# Designing a minibinder for a NarL/FixJ family response regulator

The target is a DNA-binding NarL/FixJ family response regulator from Myceligenerans, possibly just one domain of it.

Target sequence: MEAVRSLADTPVVPQSLAIRPVREPAVRQERAIEVGLEGECPIIKSGLHQVLREHGITVTGSRRPGRGGVVVLVHRGDEALRDIRGYVEAGCVVLAAQPGPTSGFEVSALVAGYHGVIDCQGPSSEIAVSIRAALTGRVVLSEAVARRLAGRARSDQGPGDLTEAEARWLVGLARGTSVVDLATAEAYSERAMYRRLSDLYRKMGVRTRGEAIAVASRHGLI

Starting binder: SEEDLREMEERFKRAAESMKEIFKEMSPFMSEEEKEFFKEVMKYNNEFHEENIERKRERIEREKRR

Here is the predicted structure of the unmutated complex.
């Protein structure tokens, strides 16, 4: 059996002025396709709002949580995952959006109840496709794709999106190495080491050293 | 309401099925350790939503009894 997928998808060859309307009125902007867009990052939200409008997706405010639906919760690049229990109790499916999310962020999001993560620095068409997928009930898991592309090509990301340094820190913590000794080994000041560990815990969606070690150990991150 | 609960259950069921489909598509490209990790993540996500659904069901039942 031979899959002739490419033939079925062979594009019509339009004139250069042909103009997209003929080629693919596949712009399926019929019914109101709506998502909630929330978060305290106005610049990112404005950019996503524009992308979604260009692709026929209507953005609704948070005044829709009582009706359920899909909410995209925008995070800054350094922001830890936000608690979504209120949205879920209102019946919403929640996606996280972040600039350049790591696979660790995506894993943490899934563990925390999110049903997908969107790279708001990614191509506009891919953002739109992901949100349409969520609207049809599919989980958005760009981590799997990113893992194929990034982790196999360059192995700076440790298991589960930890950097090699972050994995090393967690292993040390699990073995009882003090933060002071970690700082010395990594050539950081103690203050810089504490800040980096705090960022790591936030990235993992945990609050304490013990939680970080447990999550990392349970999920094979160390 | 019972209608709200049904919709919530249906969305969760669809999402859970979607995660399984993604796993099936990706598993040929994953090590055994990565597969087990993915399954564990799905388990945690499922448990999160099952807990929320059960809380809503209990709330609705309490309201019926007054």

Every structure here, and every gain, loss or lack of change, is a computational estimate rather than a measurement.

## The middle of each binder helix

What does I22E do, when the binder's Ile22 rests on the target's Val139 and Leu141?

Result: The predicted effect is strongly negative. No reliable binding arrangement emerges, probably because a charged carboxylate is costly to bury against hydrophobic side chains.

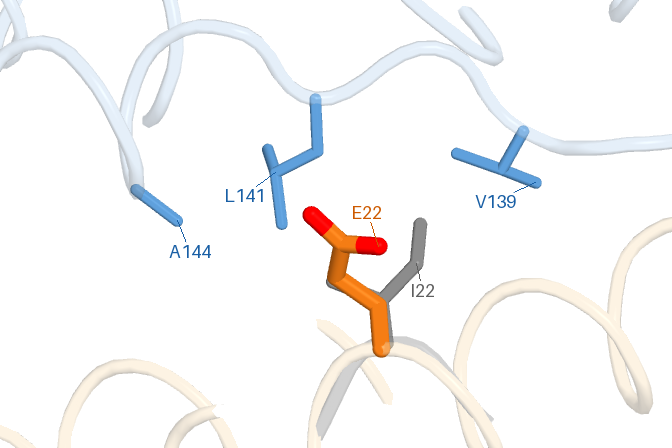
I22E beside the target's Val139, Leu141 and Ala144, with the old side chain gray, the new one orange and target residues blue. These views use one predicted model apiece and draw its polar contacts as dashes; some don't hold up in repeat predictions, and the text doesn't count them.

What about N52M, where Asn52 hydrogen-bonds to the target's Arg85 and touches its Val88?

Result: This mutation is predicted to be helpful and gives the new running best. Met52 lies against the target's Arg85, Val88 and Glu89, and the binder shifts, gaining salt bridges but losing hydrogen bonds to the target's His115. A longer nonpolar chain likely covers this surface better.

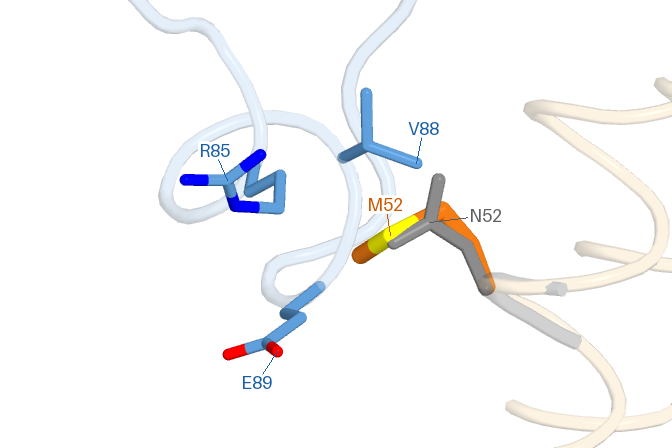
N52M with the target's Arg85, Val88 and Glu89.

## The ends of helix 1

Met26 touches the target's Leu17 and Ala146. How does M26L fare?

Result: It is predicted to be harmless, and the running best stands. Leu26 keeps only the Ala146 contact, which suggests that either medium-sized hydrophobic residue serves.

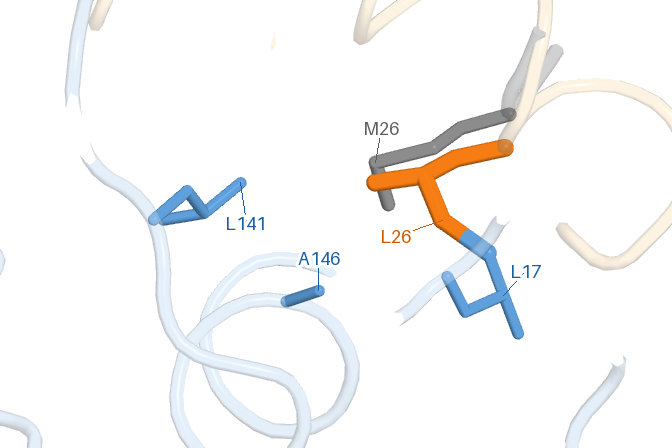
M26L with the target's Leu17, Leu141 and Ala146.

Glu7 lies against the target's Arg67. What follows from E7Q?

Result: The predicted effect is neutral. Gln7 finds no lasting partner, and the binder's Glu3 and Asp4 lose their salt bridges to that arginine, so these pairings apparently contribute little.

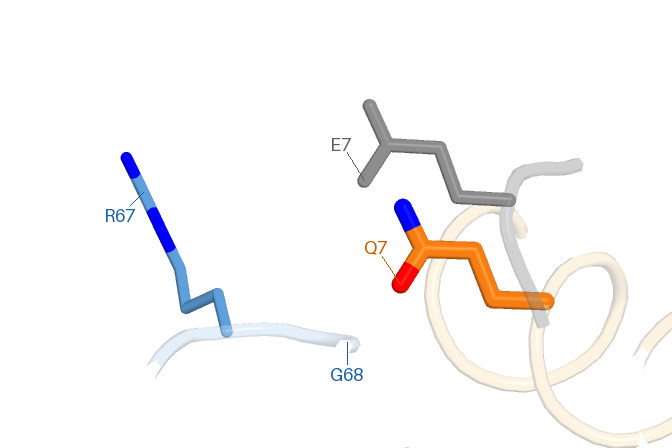
E7Q near the target's Arg67 and Gly68.

And F29M, given that Phe29 sits on the target's Pro14 and Leu17?

Result: The prediction scarcely changes. Met29 makes no consistent contact, so the ring's hold on this patch seems dispensable.

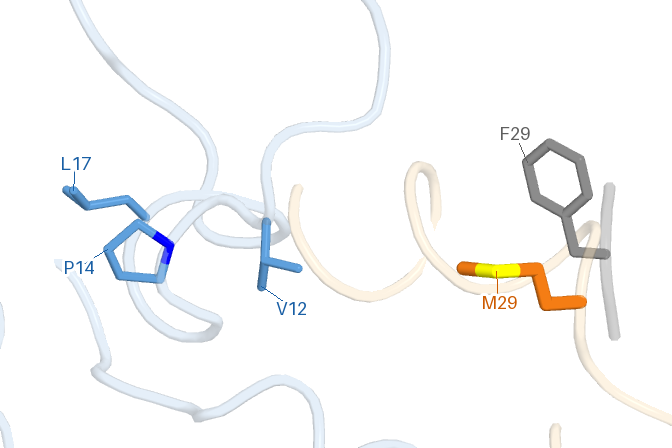
F29M with the target's Val12, Pro14 and Leu17.

## The core and the turn between the helices

What happens with A15F, I22M, E40Y and F48G together? Ala15 touches the target's His115 and Ile22 its Leu141, Glu40 has no regular partner, and Phe48 contacts its Ile84, Arg85, Val88, Ala112 and Gly113.

Result: The set is predicted to be very harmful, leaving no dependable complex. Removing the Phe48 ring and crowding position 15 are both plausible causes, but neither is isolated.

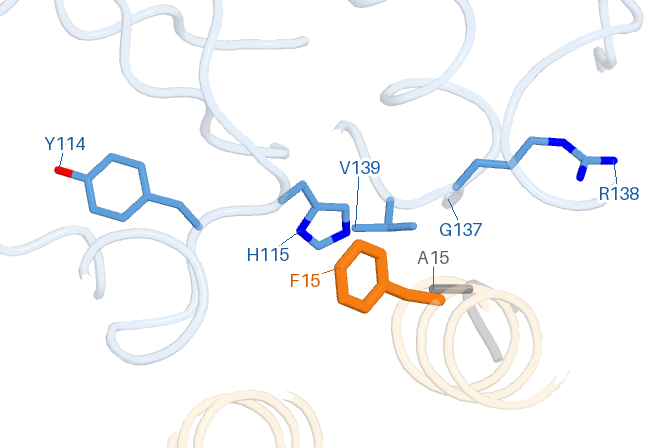
A15F with the target's His115, Gly137 and Val139.

Glu34 touches the target's Ala150, while Asn45 hydrogen-bonds to the backbone of its Leu110 and Tyr114. What comes of E34N with N45H?

Result: The predicted effect is positive, and both mutations are carried forward. His45 keeps those bonds and touches the target's Gly113. In a shifted pose, Asn34 bonds to the backbone of the target's Leu149, whose side chain also gains the binder's Met26 and Met30 as neighbors. Better coverage of that leucine may explain the gain, though neither mutation can take sole credit.

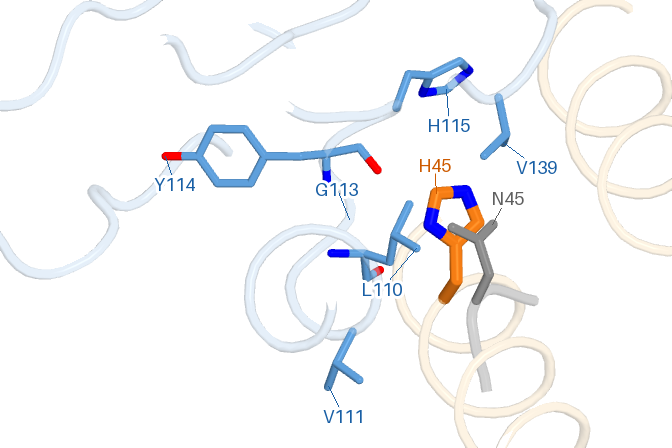
N45H with the target's Leu110, Gly113, Tyr114 and His115.

Glu36 has no steady contact with the target. Does the charge reversal E36K matter?

Result: It is predicted to be harmless and is not adopted here. Lys36 also stays clear of the target, which probably explains the indifference.

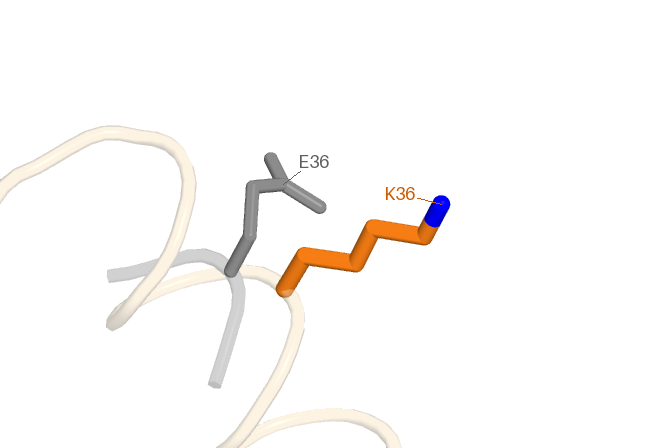
E36K, with no target residue close enough to draw.

How about E21P with K56E, when Glu21 has no consistent partner and Lys56 only grazes the target's Glu89?

Result: A strongly negative effect is predicted. Neither new residue engages the target, and the shifted binder loses contacts with the target's Leu149. Proline may distort helix 1, and Glu56 may be repelled by the target's Glu89.

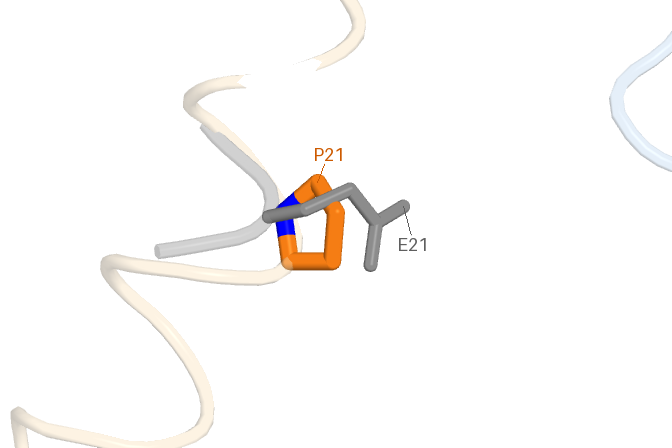
E21P, with no target residue within drawing range.

What do R14L, I22H, H45L and H49Y do together? Arg14, His45 and His49 hydrogen-bond to the target's backbone, at Thr136, at Leu110 and Tyr114, and at Gly113 respectively. Ile22 touches its Leu17 and Leu141.

Result: This design is predicted to be very harmful. His22 keeps those neighbors and adds a bond to the backbone of the target's Val139, but Leu14, Leu45 and Tyr49 make none of the old bonds. Leaving backbone groups without partners is a likely cost.

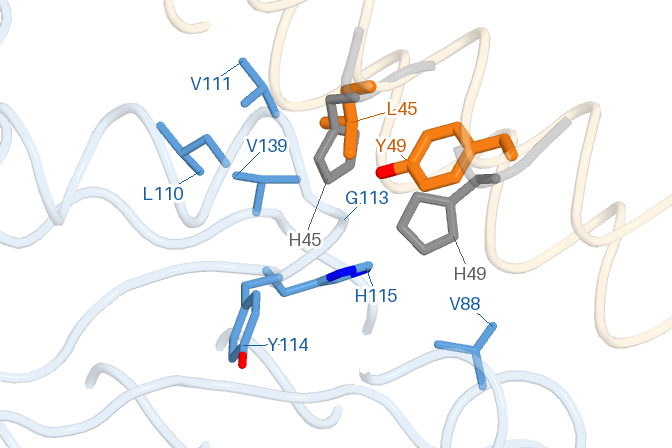
H45L and H49Y with the target's Leu110, Gly113, Tyr114 and His115.

What of E25N, M26L, F29Y and E36K? Glu25 hydrogen-bonds to the target's Ser16, Met26 touches its Ala146 and Leu149, Phe29 meets its Val171, and Glu36 remains unengaged.

Result: The combination is predicted to be helpful, and all four mutations enter the running best. The pose moves, with Leu26 on the target's Leu17 and Ala146, Tyr29 on its Ala150, and Asn25 and Lys36 free. Since M26L and E36K were each neutral alone, the gain may come from position 25 or 29, or from the mutations acting jointly.

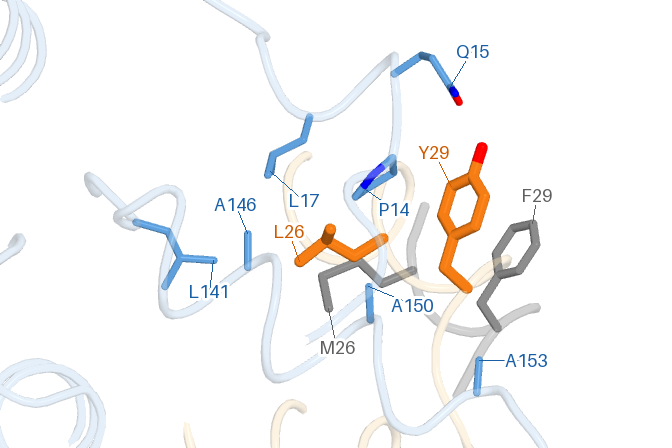
M26L and F29Y with the target's Leu17, Ala146 and Ala150.

## Along the target's loops and Val88

Arg14 and Ser18 hydrogen-bond to the backbone of the target's Thr136 and Val139, Tyr44 touches its Val111, and Arg55 pairs with its Glu89. What follows from R14M, S18A, Y44M and R55T?

Result: The predicted effect is large and negative. Met44 still reaches the valine, but both hydrogen bonds and the salt bridge disappear, and these polar losses probably add up.

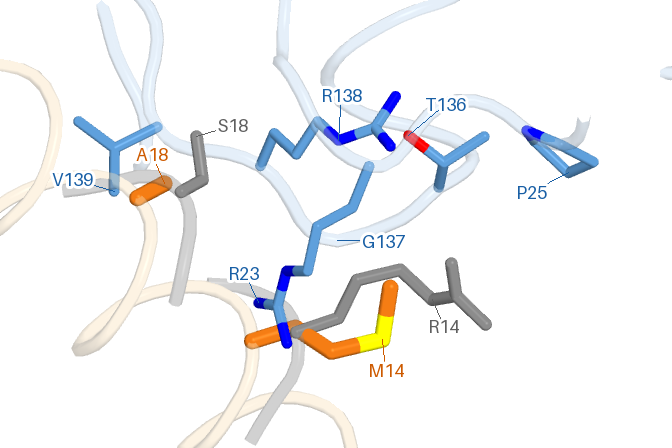
S18A and R14M with the target's Thr136, Gly137, Arg138 and Val139.

His49 and Met52 both touch the target's Val88, and His49 also bonds to its Gly113 backbone. How do H49V and M52F fare?

Result: The pair is predicted to be severely harmful, and no trustworthy pose is found. Valine's side chain cannot hydrogen-bond, and a rigid phenylalanine may fit poorly where flexible methionine lay.

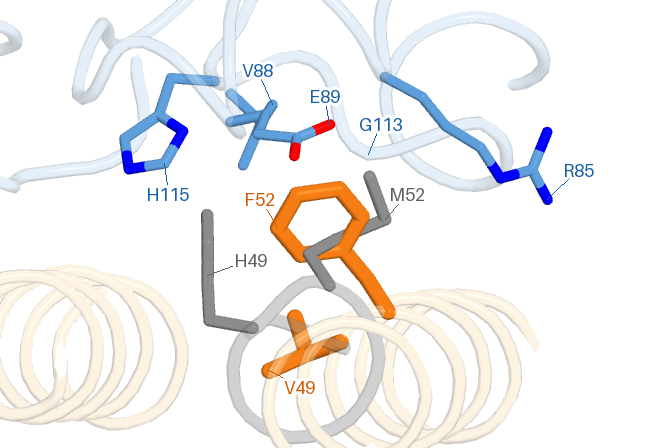
M52F and H49V with the target's Arg85, Val88, Glu89 and Gly113.

What about D4E, N34E, H45N and M52G? Asp4 pairs with the target's Arg67, Asn34 and His45 bond to its backbone, and Met52 covers its Arg85, Val88 and Glu89.

Result: The prediction is strongly negative. As the binder shifts, Glu4 and Gly52 lose contact, Glu34 trades the target's Leu149 for its Ala153 and Arg154, and Asn45 retains the backbone bonds. Undoing earlier gains is the likely cause, and glycine may also weaken helix 2.

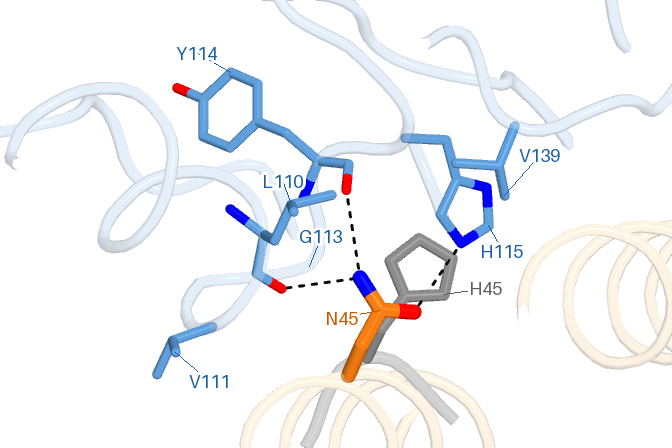
H45N with the target's Leu110, Tyr114 and His115.

Ala15 sits against the target's His115 and Gly137, and Ser18 against its Arg138 and Val139. What do A15F and S18Q bring?

Result: They are predicted to be very harmful, although both add local contacts. Phe15 reaches the target's Val139 and Gln18 bonds to its Gly137 backbone, but the binder moves and loses its Ala146 contact. The extra bulk may lever helix 1 out of place.

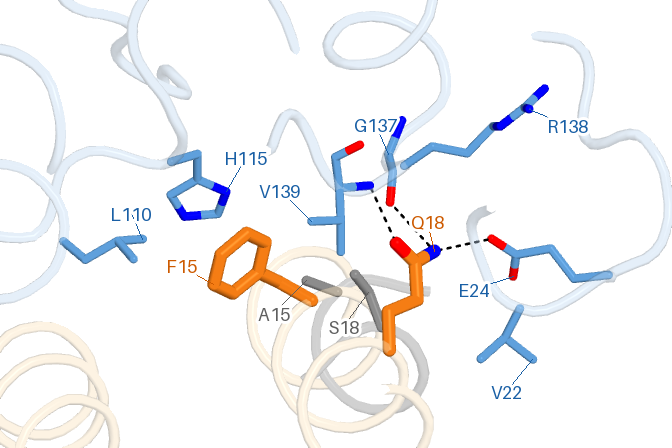
S18Q and A15F with the target's His115, Gly137, Arg138 and Val139.

## The rim of the interface

Leu26 touches the target's Leu17 and Ala146. What does L26Y do?

Result: The predicted effect is negative. Tyr26 keeps only Ala146, the pose shifts, and the binder's Asn34 loses its backbone bond. A site that accepts methionine and leucine may be too tight for tyrosine.

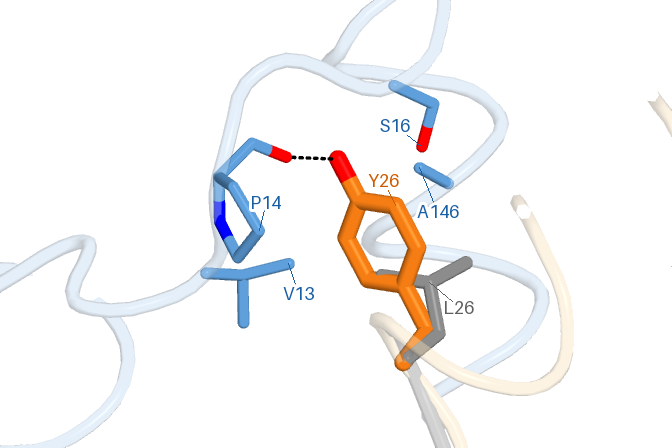
L26Y with the target's Pro14, Ser16 and Ala146.

What happens with D4E, N25Q, M42I and Y44K? Asp4 pairs with the target's Arg67, Tyr44 touches its Val111, and Asn25 and Met42 have no regular partners.

Result: The set is predicted to be harmless, leaving the running best unchanged. Glu4 keeps the salt bridge, Gln25 brushes the target's Arg20, and Ile42 stays free. Lys44 still meets the valine, presumably through its hydrocarbon stem.

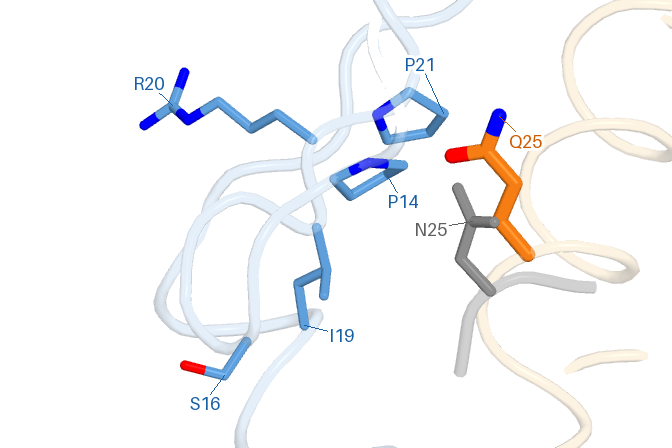
N25Q with the target's Ser16, Ile19 and Arg20.

## The whole interface

The best design carries E25N, M26L, F29Y, E34N, E36K, N45H and N52M. It is predicted to be far better than the start, with a confidently modelled interface.

Final binder: SEEDLREMEERFKRAAESMKEIFKNLSPYMSEENKKFFKEVMKYHNEFHEEMIERKRERIEREKRR

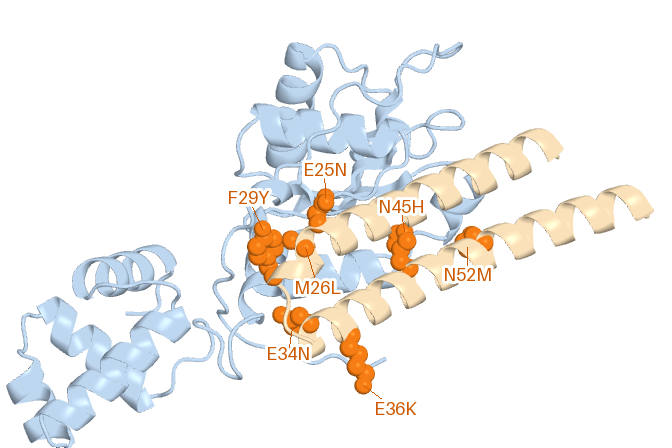
The final complex, with the target pale blue, the binder pale orange and side chains that differ from the start as orange spheres.

The predictions favor hydrophobic binder residues of moderate size: Ile22 on the target's Leu141, leucine or methionine at 26 by its Ala146, and Met52 across its Val88. They also favor keeping Phe48 and small residues at 15 and 18, though this evidence comes from combined mutations.

On similarly grouped evidence, they favor hydrogen bonds to the target's backbone from Arg14, Ser18, Asn34, His45 and His49. Binder positions 7 and 36, and probably 4, 42 and 44, have more latitude.

The choices predicted to be harmful are glutamate at 22 and tyrosine at 26 and, less certainly, proline within helix 1, glycine at 48 or 52, and substitutions that strip away those backbone bonds.